Minibinder mutations at the surface of an acyl-CoA thioesterase

The target is a YbgC/FadM family acyl-CoA thioesterase from Alphaproteobacteria: MTTRSDFTYFHTVRVRWSEVDPQGIVFNPNYFVYVDLALTEYFRELGYGGSAFEQDGIEFFTVNANCDYRSPARFDEEIEIGFRAARFGNSSMTYAFAMFRGDTLLTEGSMTYVCADMATRRPAPVPAHFIARITEFEKTPPVRPQAA

The starting design is a 71-residue minibinder: GDRPPRRLMKPGRVVVNLRLLPDPDRPERISRSELTVIADYPDGATRRLVTLAPASPDAALNTARAAIRLL

This is the structural model for those sequences.
């Protein structure tokens, strides 16, 4: 069972009126906006602002996202989004996320990205300096099938 | 039409999959993606939408959000 203690990093958002349906419940697509904000701030916390891997000539693409909706978020609630790197392949990154209201789990899922060379758009390795930074940062290091 | 009314039932799980598609003239180069959205509902129903999306991550996510609104 996913709990708050699974995460080192959290980003908090307050649900705004534009994000809810007429019943005051967040539209399901908007949870992906929250995940994207958490990703951006997670990278910033690690020292990789908005430019991410541009110094490496690397960009990344979303290839999979999944979201399990357990309990709805409502207008004006504060939601804490736990976000962590869970797995690195050679060119792929998988992040786990979960969203909480207090100790109540609202939503959980994962995001998978593939790194690619910006010029050629061919798959490229996840930068080693990023893997090293994540390993230092996370209380539970991401799984590395290549290393194991 | 054939879409279920959104206020009647919301999905319990949504999966978004983007399959990166090679450029026909340069097979190792990505030029676009195939977006698949799958929504599983509490009554056991599954809805699926498949469409093309731009290769750009931001544009692909915007396409996915729009597609999910249709389910």
């Amino acid at each position: 069972m996913t709990t708050r203690s699974d995460f080192t990093y959290f980003h908090t958002v307050r649900v705004r009126w534009s994000e809810v349906d007429p019943q005051g419940i967040v539209f399901n697509p908007n949870y992906f906006v929250y995940v994207d904000l958490a990703l951006t701030e997670y990278f910033r916390e690690l020292g990789y602002g908005g430019s991410a891997f541009e110094q490496d000539g690397i960009e990344f693409f979303t290839v999979n996202a999944n979201c399990d909706y357990r309990s709805p978020a409502r207008f004006d609630e504060e939601i804490e989004i736990g976000f962590r790197a869970a797995r690195f392949g050679n060119s792929s990154m998988t992040y786990a996320f979960a969203m909480f209201r207090g100790d109540t789990l609202l939503t959980e899922g994962s995001m998978t990205y593939v790194c690619a060379d910006m010029a050629t758009r061919r798959p490229a390795p996840v930068p080693a300096h990023f893997i090293a930074r994540i390993t230092e940062f996370e209380k539970t290091p991401p799984v590395r099938p290549q290393a194991a | 039409g054939d879409r279920p009314p959104r206020r009647l039932m919301k999905p319990g799980r949504v999966v978004v999959n983007l399959r990166l598609l090679p450029d026909p003239d340069r097979p190792e180069r990505i030029s676009r993606s195939e977006l698949t959205v799958i929504a599983d509902y509490p009554d056991g129903a599954t809805r699926r939408l498949v469409t093309l999306a731009p290769a750009s991550p931001d544009a692909a996510l915007n396409t996915a959000r729009a597609a999910i609104r249709l389910l």

The site on the target includes a strand running from F61 to Y69, a helical stretch from N28 to L39, the strand residues M111 and V114, and loop residues such as D21, F27 and R121. All structures and binding changes here are computed predictions, with none measured in an experiment. Mutations are always in the binder, and each trial is built on and compared with the reference, the best design so far.

1. What does P57A+L61N do to the starting design? Predicted affinity stays about level, so the reference stands. In a binder loop, alanine 57 rests against target F61 as proline does. In the binder helix, L61 only grazes target D36 and T62, while asparagine forms a hydrogen bond to T62. The new bond brings the pair no net benefit.

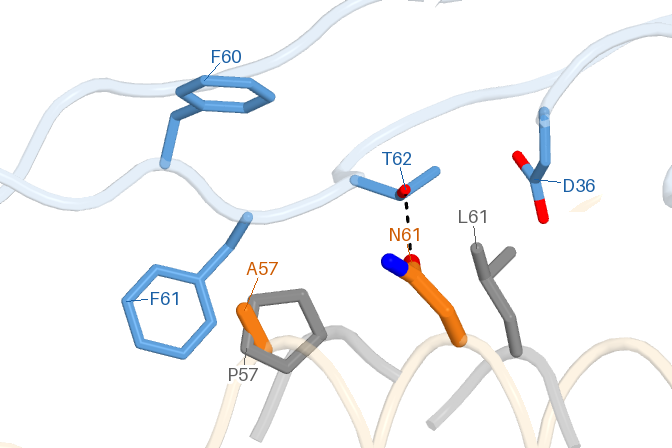
P57A+L61N near target D36, F60, F61 and T62, with old side chains in gray, new ones in orange and target residues in blue. Each close-up shows one of several predicted models, with close polar atoms joined by dashes; the discussion ignores those that don't recur across predictions.

2. How does I30M+L61F compare? It leaves predicted affinity much the same and is not kept. Binder loop position 30 only brushes target R121 with either side chain. The phenylalanine at binder 61 reaches target F32, but binder V16 loses its contact with that ring and binder L18 loses target T62. These changes may cancel out.

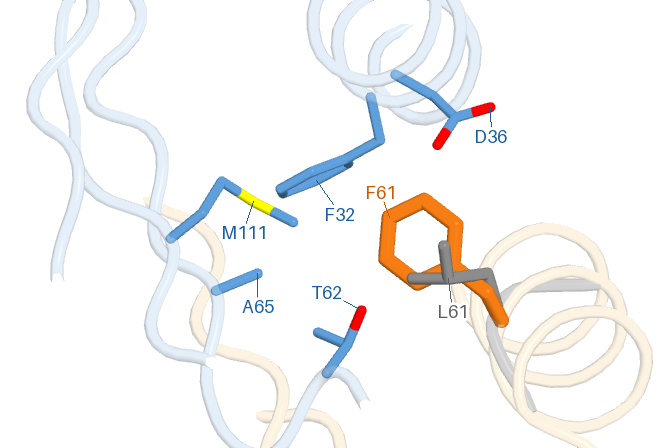
L61F among target F32, D36, T62, A65 and M111.

3. What follows from the loop mutations E28I+A55L? Predicted affinity falls, and the pair is dropped. In the reference, binder E28 lies against target R122, and A55 sits at the fringe of target F61 and R121. The variant cannot be placed reliably on the target, so its contacts are unknown. Losing an acid beside an arginine is a plausible cost, but the larger side chain at 55 may contribute.

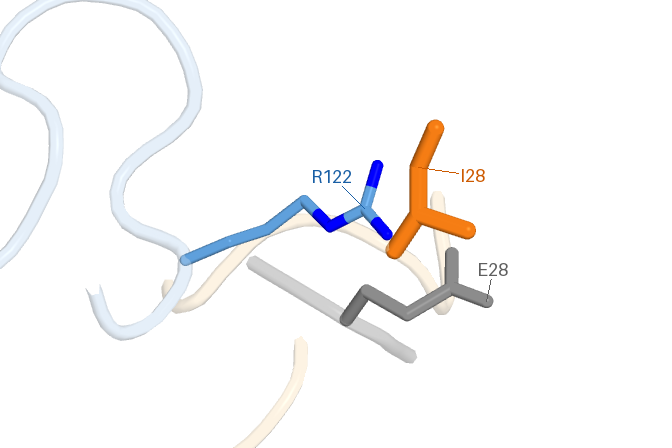
E28I beside target R122.

4. What about V14I+L18F in the binder's first strand? Predicted affinity rises, and this becomes the reference. Binder position 14 still touches target F32 and Y69, position 18 still touches target T62 and V63, and their backbone hydrogen bonds to target C67 and V63 persist. Elsewhere, binder P57 and L61 gain contact with target E59 and D36 respectively, while binder V16 loses target F32. The larger hydrophobic side chains may fill the same sites more fully, though neither can be credited alone.

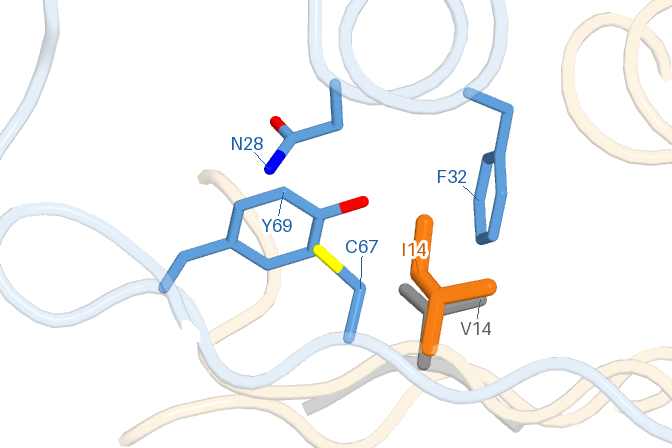
V14I with target N28, F32, C67 and Y69.

5. How does F18G+R65M fare? The pair is expected to reduce affinity and is set aside. Glycine 18 keeps the backbone bond to target V63 but has no side chain to cover T62 and V63. In the binder helix, methionine 65 still meets target P29 and V33 but lacks arginine's hydrogen bond to target N30. Either loss could matter, and glycine may also loosen the strand.

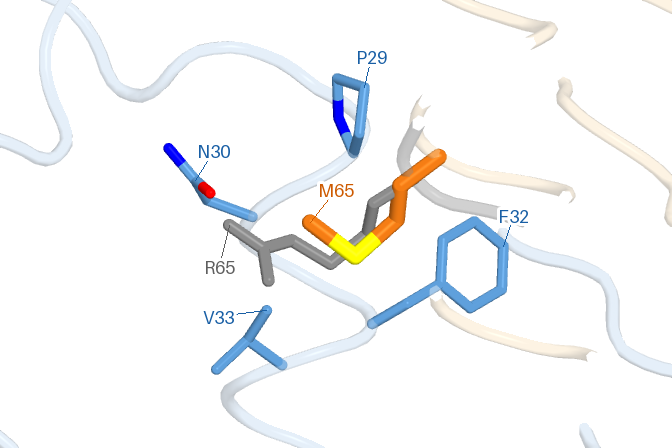
R65M next to target P29, N30, F32 and V33.

6. What happens with I14F alone? Predicted affinity falls sharply, so I14 stays. The backbone bond to target C67 survives, but the ring lies against target N28 instead of F32 and Y69, and binder P11 loses its own contact with N28. Valine and isoleucine both reach the target's aromatic pair, which suggests a space that suits a compact, branched side chain and cannot hold a ring.

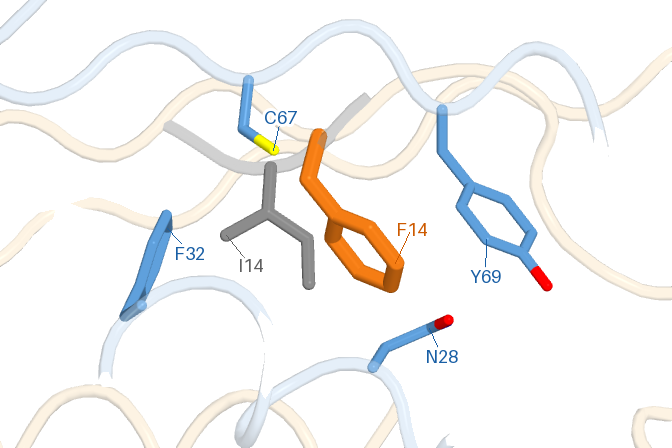
I14F with target N28, F32, C67 and Y69.

7. Does R29H make a difference? Predicted affinity hardly moves, and the reference keeps R29. This binder loop arginine forms a hydrogen bond to the backbone of target A119, but also brings its positive charge close to target R121. Histidine stays against R121 with neither the bond nor the charge conflict, so loss and relief may balance.

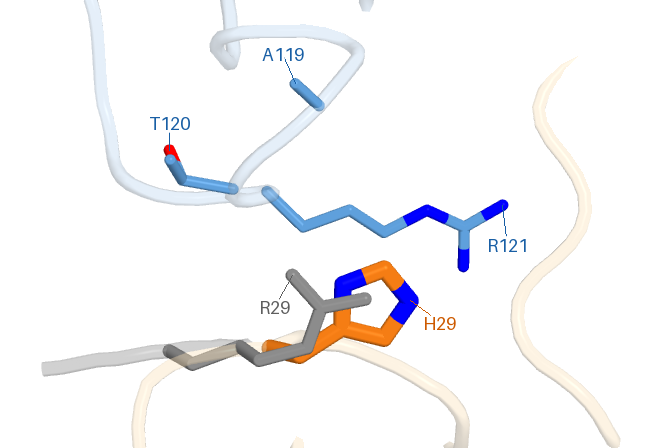
R29H near target A119, T120 and R121.

8. Where does R13A+E28L lead? It is expected to reduce affinity greatly and is discarded. The reference has salt bridges from binder strand residue R13 to target D68 and from binder loop residue E28 to target R122. Neither replacement carries a charge, and no dependable bound arrangement emerges. The missing charge pairs are a likely cause, but their shares cannot be separated.

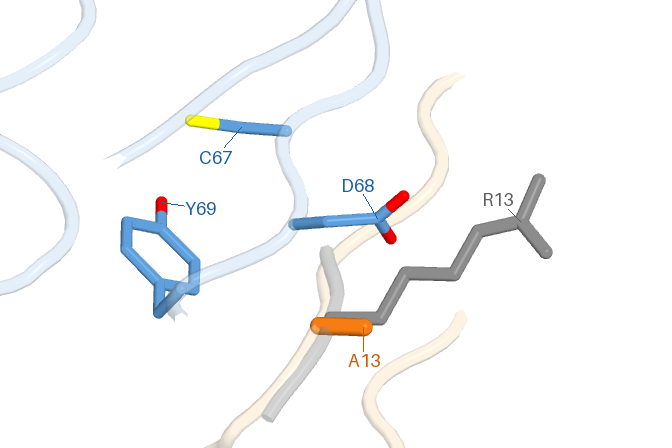
R13A near target C67, D68 and Y69, with the variant laid onto the earlier design's pose.

9. What is the effect of L61G in the binder helix? Predicted affinity falls steeply, and leucine is retained. In this reference, binder L61 rests on target D36 and M111, whereas glycine makes no lasting contact. Because asparagine and phenylalanine are tolerated in earlier pairs, leucine itself may not be essential. The likelier problem is having no side chain at all, along with glycine's tendency to destabilize helices.

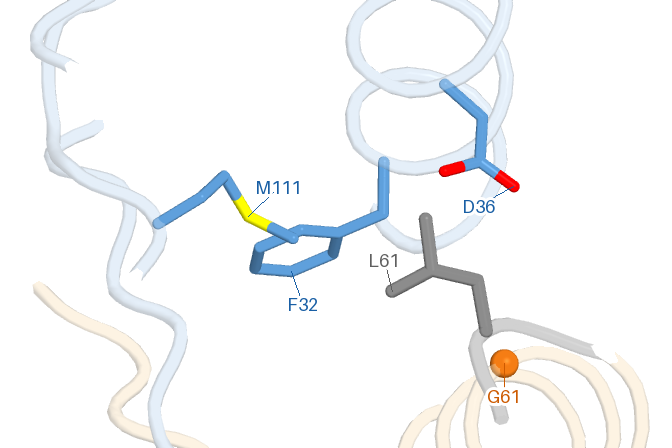
L61G with target F32, D36 and M111.

10. How does the binder respond to V15N? The mutation is expected to enhance affinity and joins the reference. Valine at this strand position leans on target N66; asparagine keeps that contact and adds a hydrogen bond to target N64. Binder R13 also gains contact with target N66, and binder F18 with target N64. An amide probably suits these target asparagines because it can both donate and accept hydrogen bonds.

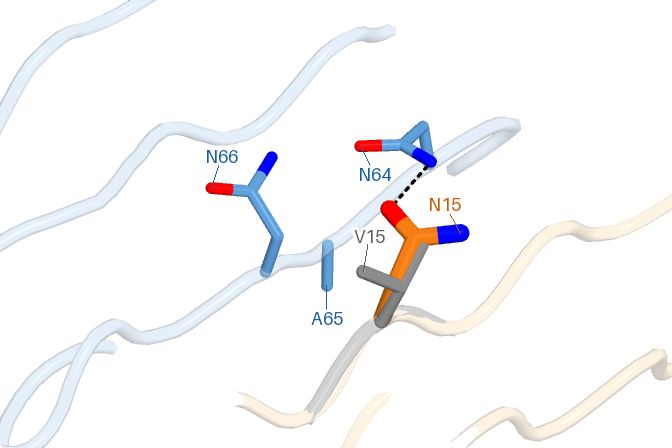
V15N alongside target N64, A65 and N66.

11. Does S56G shift the prediction? Modelled affinity is essentially unchanged, and serine stays. Either residue in this binder loop only skims target F61. Neighboring binder P57 loses its contacts with target E59 and F61, and binder P11 loses target N28, which suggests that these contacts contribute little here.

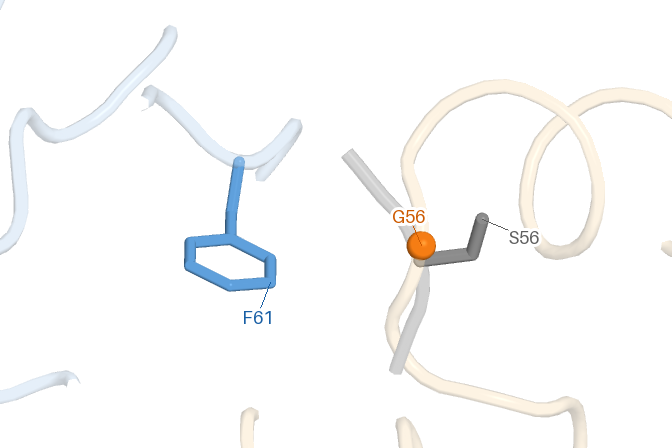
S56G beside target F61.

12. What comes of F18M+A55E? Predicted affinity falls, leaving the reference as it is. Methionine 18 preserves the backbone bond and the packing against target T62 and V63, but does not reach target N64. In the binder loop, A55 sits against target F61, while glutamate finds no stable partner. Both the loss of the ring and a charge near a hydrophobic surface could be responsible.

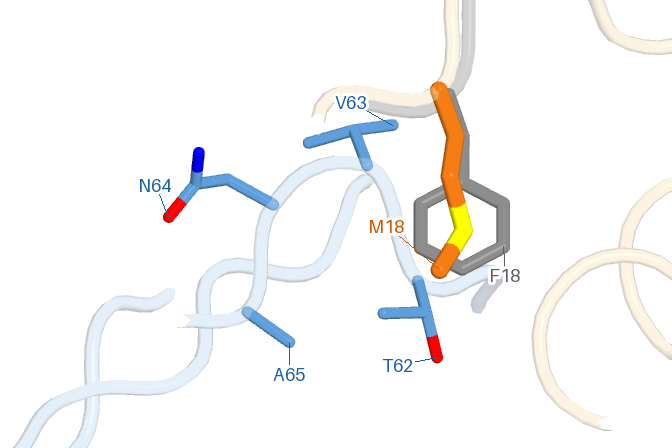
F18M along target T62, V63, A65 and N64.

13. What does I68A do in the binder helix? Predicted affinity rises, and the mutation is carried forward. Isoleucine contacts target P29 and F32, whereas alanine contacts target F27 and P29. Binder P11 also gains a backbone hydrogen bond to target N28. The smaller side chain may let the helix settle more comfortably against this part of the target, and alanine is itself a good helix former.

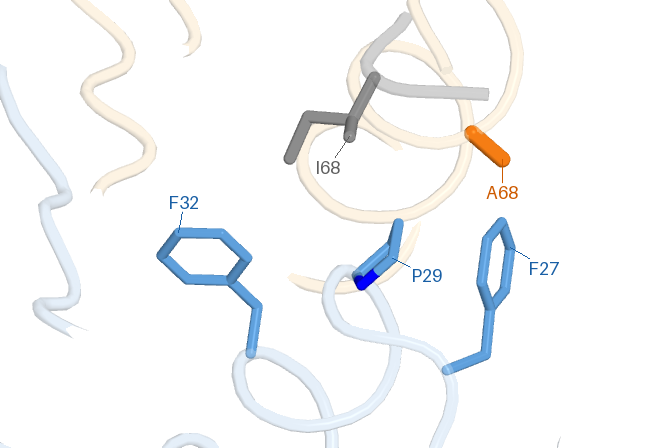
I68A with target F27, P29 and F32.

14. How does N15D+I30N turn out? Predicted affinity holds roughly steady, and neither mutation is adopted. Aspartate 15 retains the hydrogen bond to target N64 and the contact with target N66, so accepting a hydrogen bond may be what counts there. Asparagine 30 gives up the backbone bond and close packing that isoleucine makes with target R121, at no evident net cost.

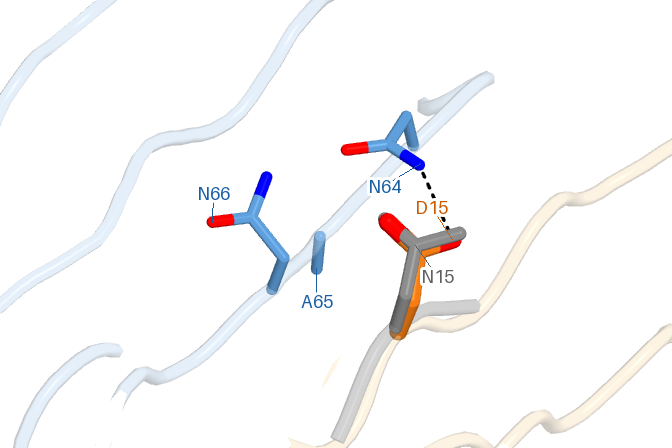
N15D alongside target N64, A65 and N66.

15. Does L8G+A67V alter the outcome? There is little change in predicted affinity, so the reference remains. Binder loop position 8 has no persistent target contact in either form. In the helix, valine 67 adds target F32 to alanine's contact with target P29, while binder P11 loses its hydrogen bond to target N28. The added packing may merely offset that loss.

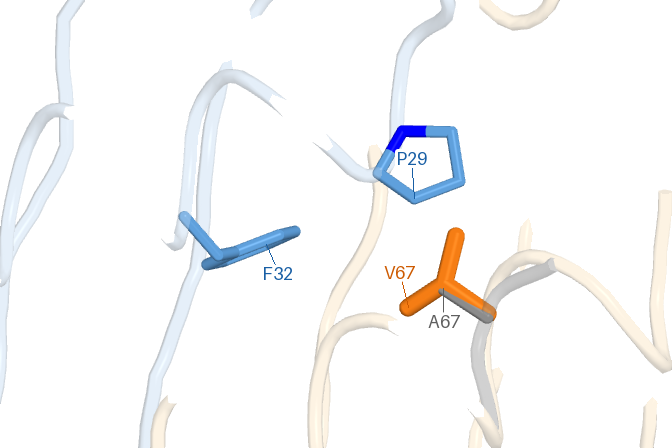
A67V next to target P29 and F32.

16. What is the result of P11M+A64I? The pair is expected to reduce affinity and is not kept. Binder loop residue P11 touches target N28 and bonds to it through the backbone, whereas methionine only brushes target Y69 and R70. The salt bridge from binder K10 to target D21 also disappears. In the helix, isoleucine 64 keeps target P29 and adds V33. Proline may hold the loop in a useful shape, though crowding at 64 is another possible explanation.

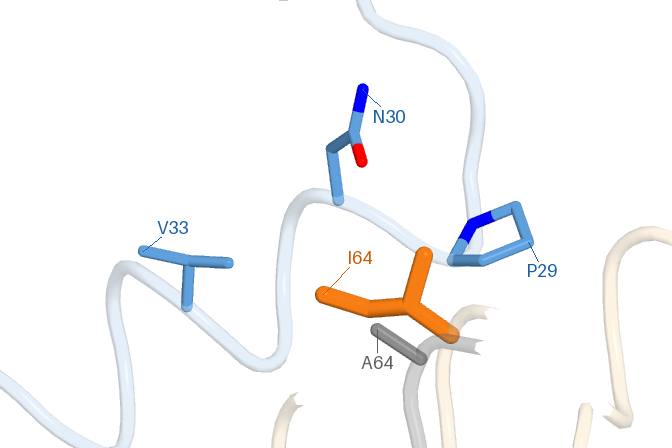
A64I near target P29, N30 and V33.

17. What does A60L bring? Predicted affinity is about the same, and the reference is unchanged. Alanine in this binder helix position touches target D36, while leucine extends to target V35, L39 and M111 as well. Binder I30 gains target F61, and binder P11 loses its hydrogen bond to target N28. The contacts do not clearly explain why so much new hydrophobic packing yields no gain.

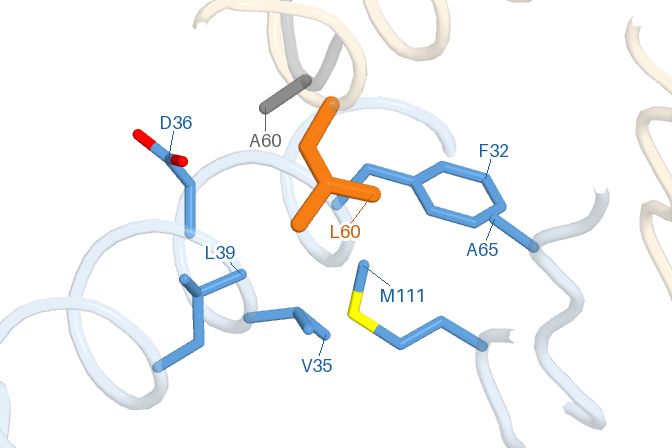
A60L among target F32, V35, D36, L39, A65 and M111.

18. And what about A60L+T63A? Predicted affinity rises, and both mutations enter the reference. Leucine 60 makes the same contacts as in the previous trial. Binder T63, also in the helix, presses against target F32, which alanine scarcely reaches. The comparison shows that T63A helps when L60 is present, perhaps by easing crowding or steadying the helix. Whether it would help without L60 is untested.

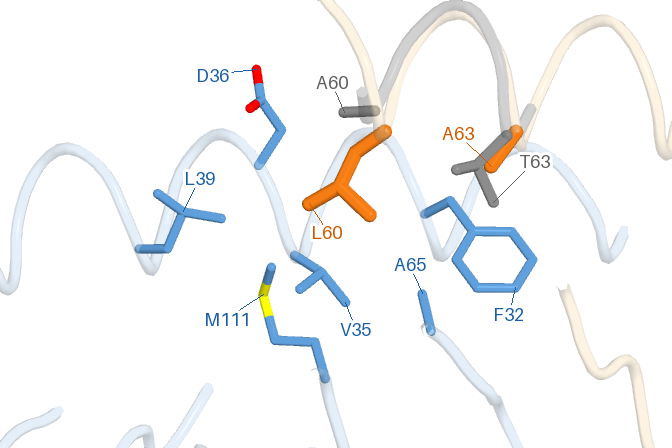
A60L+T63A among target F32, V35, D36, L39, A65 and M111.

19. How does F18Q+L60V compare? Predicted affinity falls by a wide margin, and the pair is rejected. Glutamine 18 keeps the backbone bond to target V63 and bonds to the backbone of target T62, but loses the ring's packing across T62, V63 and N64. Valine 60 meets target T62 and A65 instead of V35, D36, L39 and M111. Binder V16 and L20 also lose target F32 and V63 respectively, suggesting a wider disturbance of hydrophobic packing that either mutation could cause.

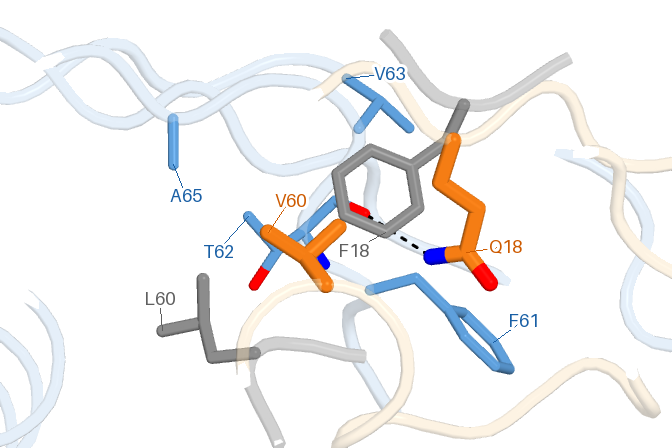
F18Q+L60V near target F61, T62, V63 and A65, with the old binder laid onto the new pose.

The best design overall is that of trial 18, which carries V14I+V15N+L18F+A60L+T63A+I68A. Its predicted affinity is far above that of the start, and its interface is modelled with confidence.

Its sequence is: GDRPPRRLMKPGRINVNFRLLPDPDRPERISRSELTVIADYPDGATRRLVTLAPASPDALLNAARAAARLL

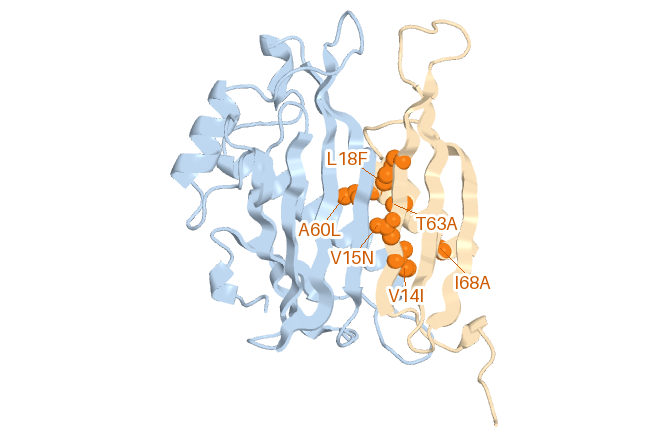
The whole final complex, with the target in pale blue, the binder in pale orange and the side chains that differ from the start as orange spheres.

What does this target want from a binder? The predictions favor a strand that pairs with the target's own, with backbone hydrogen bonds from binder positions 12, 14, 16 and 18 to target Y69, C67, A65 and V63. Along it, they favor a branched aliphatic side chain at 14 against target F32 and Y69, asparagine or aspartate at 15 to bond with target N64, and phenylalanine at 18, although 18 is only ever changed alongside another position. Binder K10 and R13 supply positive charges opposite target D21 and D68.

On the binder helix, the predictions favor leucine at 60, reaching toward target V35, L39 and M111, in combination with alanine at 63. They also favor alanine at 68, beside target F27 and P29. Binder position 61 accepts quite different side chains, and loop positions 29, 30, 56 and 57 tolerate the substitutions tried.

The clearest things to avoid are phenylalanine at binder 14 and glycine at binder 61, each of which greatly lowers predicted affinity by itself. Paired mutations also argue, less directly, against removing the charges of binder R13 and E28, replacing P11 or F18, or shortening L60 to valine.